# Reading a nanobody's interface with a MoaF-like protein

The target is a MoaF-like domain-containing protein from Pseudonocardiaceae.

Target sequence: MAAQLVGKTFAADLGPLQVRCTYESATRMTFVVTSGAGMTADGHTETVDVEIVEIRPQVYLVSWQEADGATVVHVEDLAASTLQSIVTLDGRLHRLTGTIKEI

Starting nanobody, numbered sequentially: EVQLVESGGGLVQTGDSLRLSCAASGSSQGFLAVAWFRQAPGKQRELVARVSRGDGTEYADFAKVRFTISRDTAKQTVYLQMSSLRPEDTAVYYCAVLVGSNIYWGQGTQVTVSS

In silico complex, binder last:
């Protein structure tokens, strides 16, 4: 059970890319790109079906697929307020790192 | 380290076309986004065009009809085809790429459009 995430909203700061993630249930999350730093559109929103695995207390592995074909894996460490994000799209892997905080 | 080199700028006349190129090196990761910006003397830098995540392409209003951004992912190269150039298009044009959690900028290439 992902009780630490469900019903909560998190701000993910991945450098130029900033995202707000709301966990509506243990299987559903909506994200909003709050800043694309001029490189991507602000306001892009998508609701996704997520899989959440608690690795250990306060550390979650979250994965999903996005409509454009991307697959995303996050490691969300709420104890350290860190985020590792792996995005695979069009056969290319992208790794983003940053912070995550409940807001 | 990612390095970007712009080329293709120069002095042209009103109505001419130019194709700007931006060659990237030094990255094993793909680009989450690519963009062209421009800065005219005394003005703030402004977006010209960008492509992000798959096929999402956006253009500034002044560029929407006359300019086309494209990319060759195999060569890690970004292009800006500019048509029907006008004196107000005179600026330094910069390419930028988003790789991982960082934005990288080129040094810019000057485009000057005379009447």
């Amino acid at each position: 059970m992902a009780a630490q995430l469900v019903g909560k909203t998190f701000a993910a700061d991945l450098g130029p890319l900033q995202v707000r993630c709301t966990y509506e249930s243990a299987t559903r999350m909506t994200f909003v790109v709050t800043s694309g730093a001029g490189m991507t559109a602000d306001g892009h929103t998508e609701t996704v079906d997520v899989e959440i695995v608690e690795i250990r207390p306060q550390v979650y592995l979250v994965s999903w697929q996005e409509a454009d074909g991307a697959t995303v894996v996050h490691v969300e460490d709420l104890a350290a307020s860190t985020l590792q994000s792996i995005v695979t799209l069009d056969g290319r892997l992208h790794r983003l790192t940053g912070t995550i905080k409940e807001i | 380290e990612v390095q970007l080199v712009e080329s293709g700028g120069g002095l042209v006349q009103t109505g001419d076309s130019l194709r700007l190129s931006c060659a990237a090196s030094g990255s094993s990761q793909g680009f989450l986004a690519v963009a062209w910006f421009r800065q005219a003397p005394g003005k703030q830098r402004e977006l010209v065009a960008r492509v992000s995540r798959g096929d999402g392409t956006e253009y500034a209003d002044f560029a929407k009809v006359r300019f086309t951004i494209s990319r060759d992912t195999a060569k890690q190269t970004v292009y800006l085809q500019m048509s029907s150039l006008r004196p107000e298009d005179t600026a330094v044009y910069y390419c930028a790429v988003l790789v991982g959690s960082n934005i990288y900028w080129g040094q810019g290439t000057q485009v000057t459009v005379s009447s």

All structures and binding effects here are computed, not measured.

## The surface around target Met39

Is predicted binding tighter or looser after p.Arg50Gln/p.Gly100Leu in the binder?

Prediction: Much looser. Binder Arg50, in CDR2, hydrogen-bonds to the target's Gly38 backbone and lies along its Gly38–Thr40 loop. Gly100, in CDR3, only grazes target Arg95 and Leu96. Glutamine may lack the reach, or leucine the room, but the mutant cannot be placed reliably, so its contacts are unknown. The starting design stays.

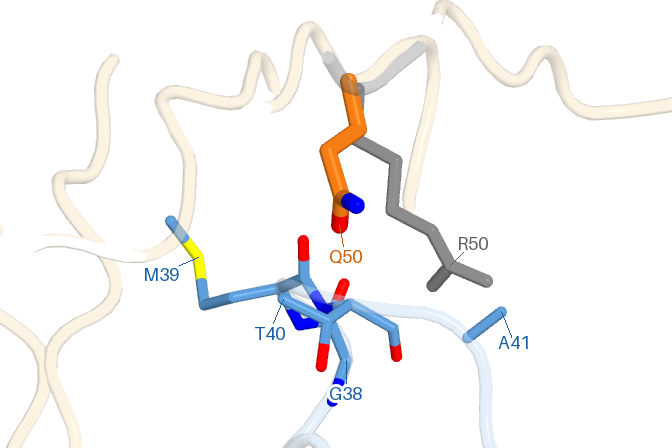
p.Arg50Gln overlaid on the earlier pose near target Gly38–Ala41, with the old side chain gray, the new orange and target residues blue. Throughout, dashed lines are the polar contacts of just the one model drawn; the text counts only contacts that most of the models share.

Is p.Leu32Ile/p.Ala33Val expected to strengthen or weaken binding?

Prediction: Weaken it greatly. In CDR1, Leu32 rests against target His94 and Leu96, and Ala33 against target Met39. Both replacements branch close to the backbone, which may spoil the fit. No dependable pose emerges, and the pair is dropped.

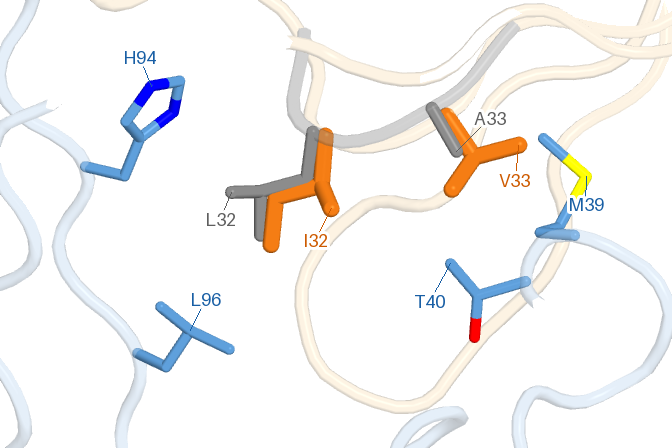
p.Leu32Ile/p.Ala33Val on the earlier pose, near target Met39, His94 and Leu96.

Does p.Leu32Gln/p.Arg50Leu raise, lower or preserve modelled binding?

Prediction: Lowers it sharply. Glutamine makes a hydrophobic contact polar, while leucine cannot supply arginine's hydrogen bond to target Gly38. Either could explain why this discarded mutant finds no clear pose.

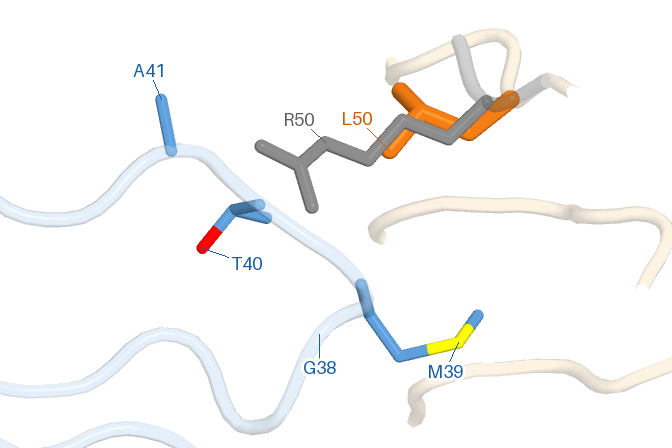
p.Arg50Leu on the earlier pose, beside target Gly38–Ala41.

How does p.Ala33Glu/p.Ala96Tyr rate: helpful, harmful or neutral?

Prediction: Very harmful. Both binder alanines, from CDR1 and CDR3, touch target Met39. A charge and a large ring probably leave no suitable space for the methionine, though the new arrangement is uncertain. Both alanines stay.

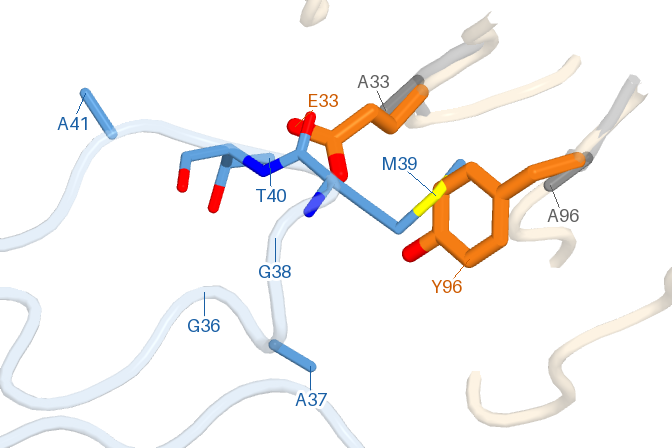
p.Ala33Glu/p.Ala96Tyr on the earlier pose, beside target Gly36–Ala41.

Would p.Leu32Val/p.Ile103Leu be worth keeping?

Prediction: No, binding declines steeply. Ile103, in CDR3, fits against target Pro16 and Met39. Leucine reshapes that side chain, while valine shortens the one facing target His94 and Leu96. The lack of a reliable pose suggests that hydrophobicity alone is not enough at one or both sites.

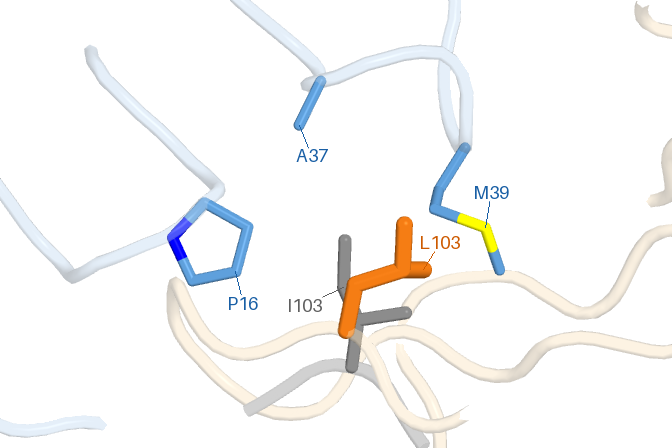
p.Ile103Leu on the earlier pose, near target Pro16, Ala37 and Met39.

Is predicted binding lost with p.Arg50Phe/p.Ser101Val?

Prediction: Yes, it falls greatly. Ser101, in CDR3, hydrogen-bonds to the backbone of target Leu14 and Thr97, as Arg50 does to target Gly38. Neither new side chain can donate such a bond, which may be why no convincing complex appears. Neither is kept.

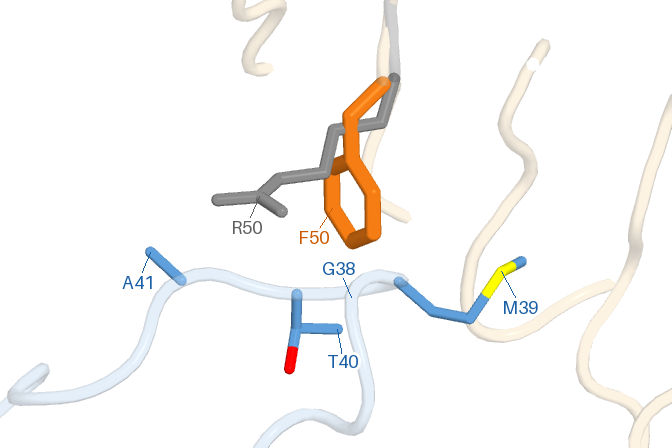
p.Arg50Phe on the earlier pose, beside target Gly38–Ala41.

Tighter or looser in the model after p.Leu32Glu/p.Ile103Ala?

Prediction: Far looser. Glutamate would bring charge beside target Leu96, and alanine would withdraw cover from target Pro16 and Met39. These are inferences, since the mutant's placement is unresolved. It is set aside.

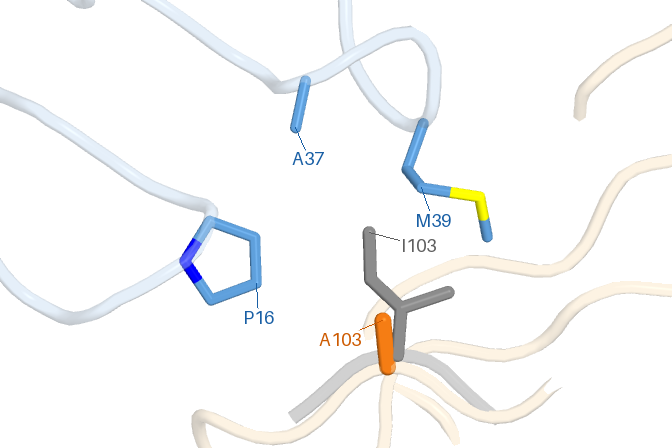
p.Ile103Ala on the earlier pose, near target Pro16, Ala37 and Met39.

Should we expect p.Phe31Gln/p.Ala33Trp to strengthen or weaken binding?

Prediction: Weaken it severely. Binder Phe31 only brushes target His94, whereas Ala33 sits directly against target Met39. Crowding by tryptophan is plausible, but no trustworthy pose confirms it. Both substitutions are dropped.

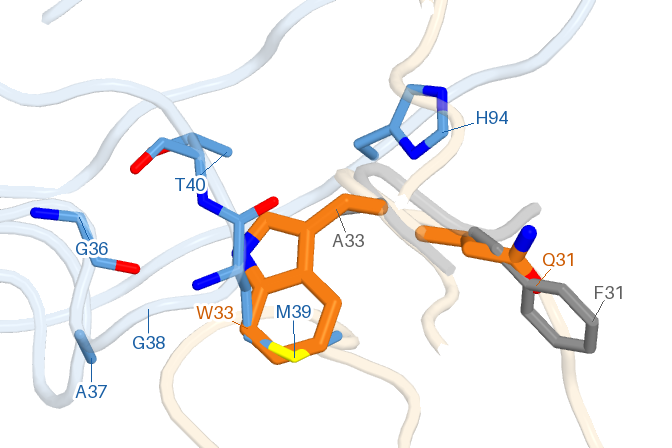
p.Phe31Gln/p.Ala33Trp on the earlier pose, near target Gly36–Thr40 and His94.

Is computed binding raised, lowered or preserved by p.Ala33Ser/p.Arg53Lys?

Prediction: Lowered greatly. Arg53, in CDR2, forms salt bridges with target Glu66 and Asp68. Lysine keeps the charge but alters its geometry, and serine adds a hydroxyl beside target Met39. The pose is uncertain, either change could be responsible, and neither is retained.

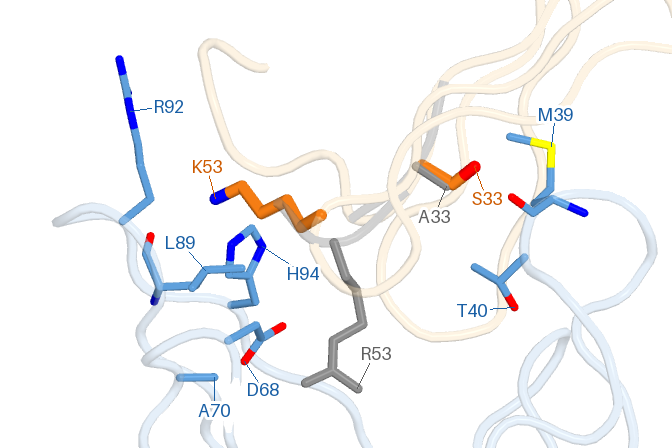
p.Ala33Ser/p.Arg53Lys on the earlier pose, near target Met39, Asp68 and Leu89.

Does p.Ala35Ile/p.Ile103Glu help, hurt or do neither?

Prediction: It hurts badly. Both original binder residues contact target Met39. Extra bulk at one and charge at the other probably make a poor hydrophobic pocket, although the new contacts cannot be read with confidence. The originals stay.

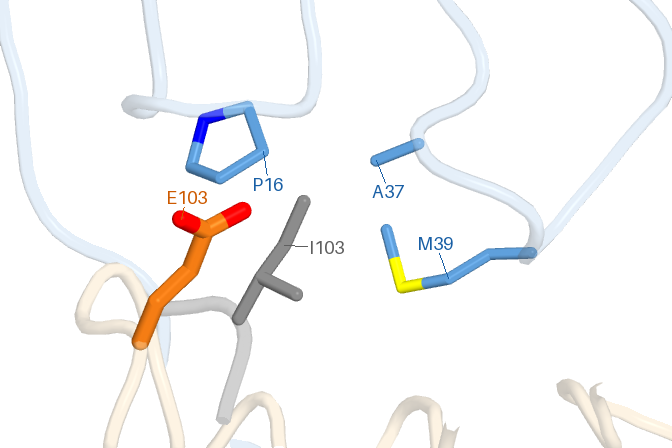
p.Ile103Glu near target Pro16, Ala37 and Met39.

If adopted, would p.Val34Tyr/p.Leu98Val earn its place?

Prediction: No, binding drops sharply. Binder Val34 scarcely meets target Met39, so tyrosine might instead disturb the nanobody's fold. Shortening Leu98, in CDR3, might cost its packing with target Pro16 and Met39. No credible pose results, and the starting nanobody remains the best design so far.

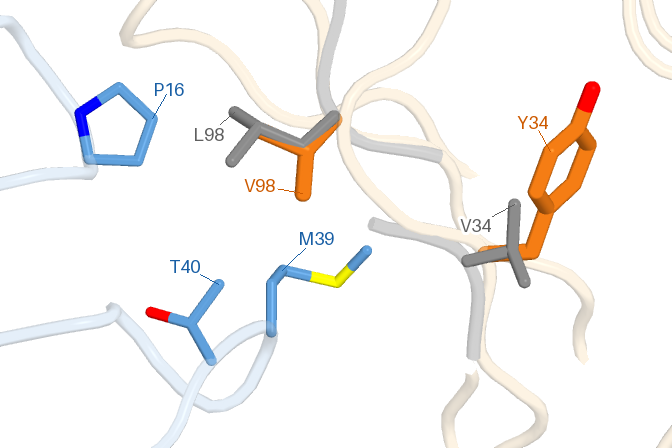
p.Val34Tyr/p.Leu98Val on the earlier pose, near target Pro16, Met39 and Thr40.

## The target strands facing CDR2 and CDR3

Does the model lose binding with p.Asp55Leu/p.Ser101Asn?

Prediction: No, it gains. Binder Asp55 has no steady partner, whereas Leu55 lies against target Thr40, Ala41 and His44. Asn101 keeps the hydrogen bonds to the target's Leu14 and Thr97 backbone and adds packing with its Leu96 and Thr97.

Nearby, binder Arg53 loses its salt bridge to target Asp68 but reaches target Val87, and the binder's Gly54 backbone bonds to that aspartate. Covering more surface while preserving the backbone bonds probably helps, though neither substitution is tested alone. This becomes the best design so far.

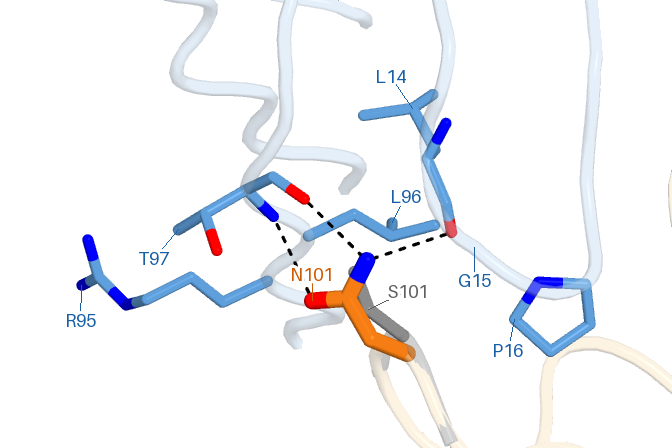
p.Ser101Asn among target Leu14–Pro16 and Arg95–Thr97.

Is the modelled complex tighter or looser after p.Arg53Met/p.Gly54Trp?

Prediction: Tighter. Met53 gives up the salt bridge to target Glu66, keeps the packing with target Val87 and Leu89, and bonds through its backbone to target Thr40. Trp54 trades glycine's backbone bond to target Asp68 for contact with the target's Leu17, Phe31, Val33, Thr40 and His44, plus a hydrogen bond to Glu66.

An indole seems suited to this largely hydrophobic patch with an acidic neighbor, offering both a broad ring and a donor. The gain belongs to the pair, and both carry forward.

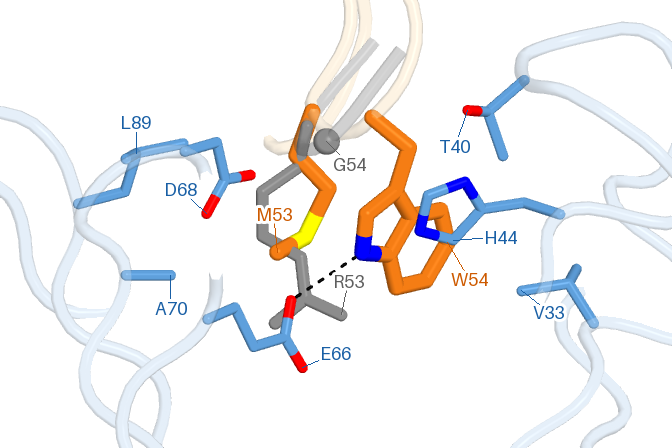
p.Arg53Met/p.Gly54Trp among target Val33, Thr40, His44, Glu66, Asp68 and Leu89.

Is p.Met53Ile/p.Val99Ala predicted to strengthen or weaken binding?

Prediction: Strengthen it. Ile53 retains the backbone bond to target Thr40 and contact with target Leu89, but not Val87. Binder position 99, in CDR3, has no steady target contact before or after. The contacts do not explain the gain. This is now the best design so far.

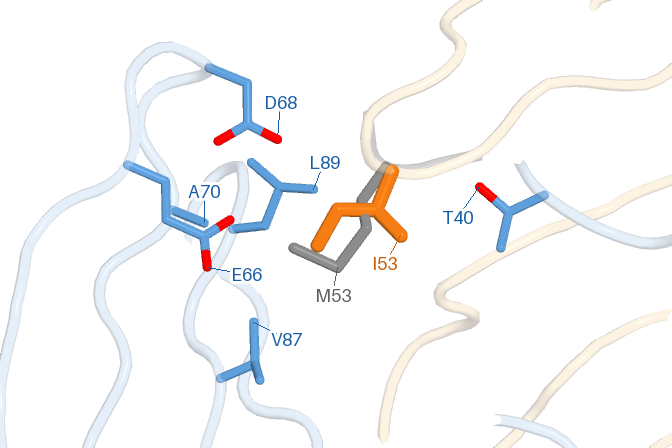
p.Met53Ile near target Thr40, Glu66, Val87 and Leu89.

## The target's Pro16 and Met39 loops

How does p.Phe31Leu/p.Val97Ile rate: helpful, harmful or neutral?

Prediction: Harmful. Before and after, binder positions 31 and 97 only skim target His94 and Met39, respectively. Elsewhere, framework Phe37 loses target Met39, while binder Ser52's packing and Ile53's backbone bond with target Thr40 disappear. Binder Leu55 and Leu98 regain target His44 and Met39, respectively, apparently without compensating. This suggests an indirect shift in the fit, and the mutant is dropped.

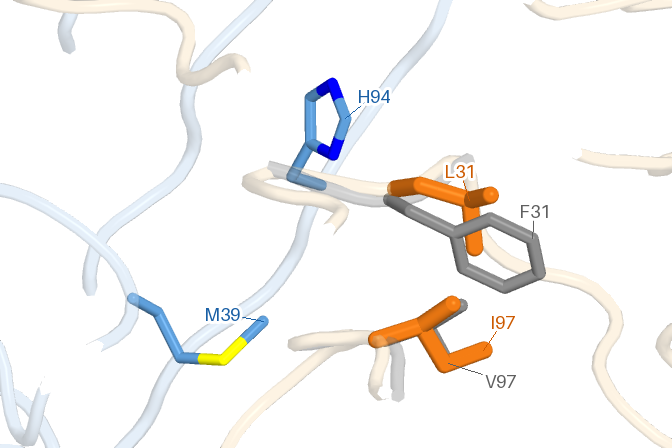
p.Phe31Leu/p.Val97Ile near target Met39 and His94.

Would p.Leu98Gln/p.Ile103Met be worth adopting?

Prediction: No, binding declines greatly. In the best design so far, Leu98 meets target Pro16 and Leu17, and Gln98 keeps only Pro16. Met103 holds target Met39 but loses isoleucine's contact with Pro16. Binder Ser52 and Ile53 also lose hydrogen bonds to target Thr40, and Trp54 leaves target Phe31. Poorer hydrophobic packing in CDR3 may therefore unsettle CDR2 too.

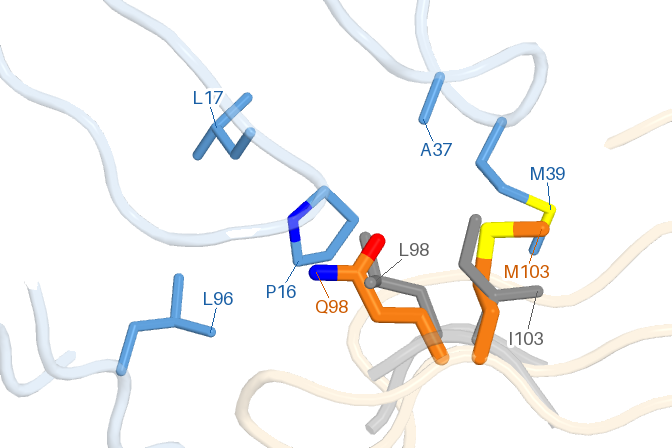
p.Leu98Gln/p.Ile103Met near target Pro16, Leu17 and Met39.

## The whole interface

The best design overall carries p.Arg53Ile/p.Gly54Trp/p.Asp55Leu/p.Val99Ala/p.Ser101Asn and is predicted to bind far better than the starting nanobody.

Final sequence: EVQLVESGGGLVQTGDSLRLSCAASGSSQGFLAVAWFRQAPGKQRELVARVSIWLGTEYADFAKVRFTISRDTAKQTVYLQMSSLRPEDTAVYYCAVLAGNNIYWGQGTQVTVSS

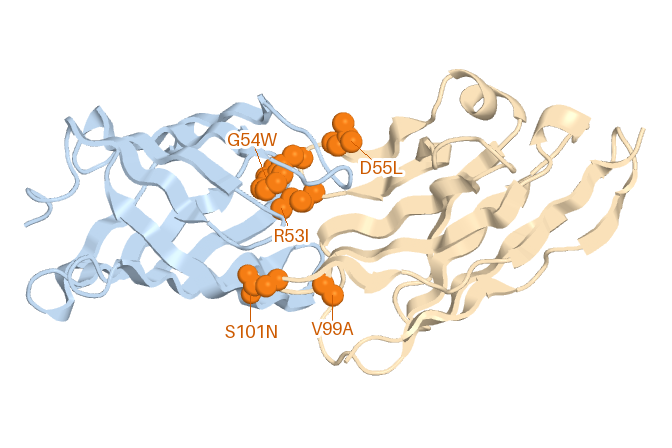
The final complex, with the target pale blue, the binder pale orange and side chains that differ from the start as orange spheres.

What does this target want from a binder? Since every mutant pairs two substitutions, preferences at single positions are inferences.

The predictions favor a close hydrophobic enclosure for target Met39, built from the binder's small Ala33, Ala35 and Ala96 and larger Phe37 and Ile103. They favor keeping Leu32 against target His94 and Leu96, and Leu98 against target Pro16 and Leu17. Binder Gln29, Arg50 and Asn101 supply polar groups for the target's backbone. In CDR2, the favored combination is hydrophobic residues at 53 and 55 around Trp54, even without the original salt bridges.

They argue against adding bulk or charge around target Met39, removing Arg50's hydrogen bond, or reshaping binder Leu32, Leu98 and Ile103, even with similar side chains.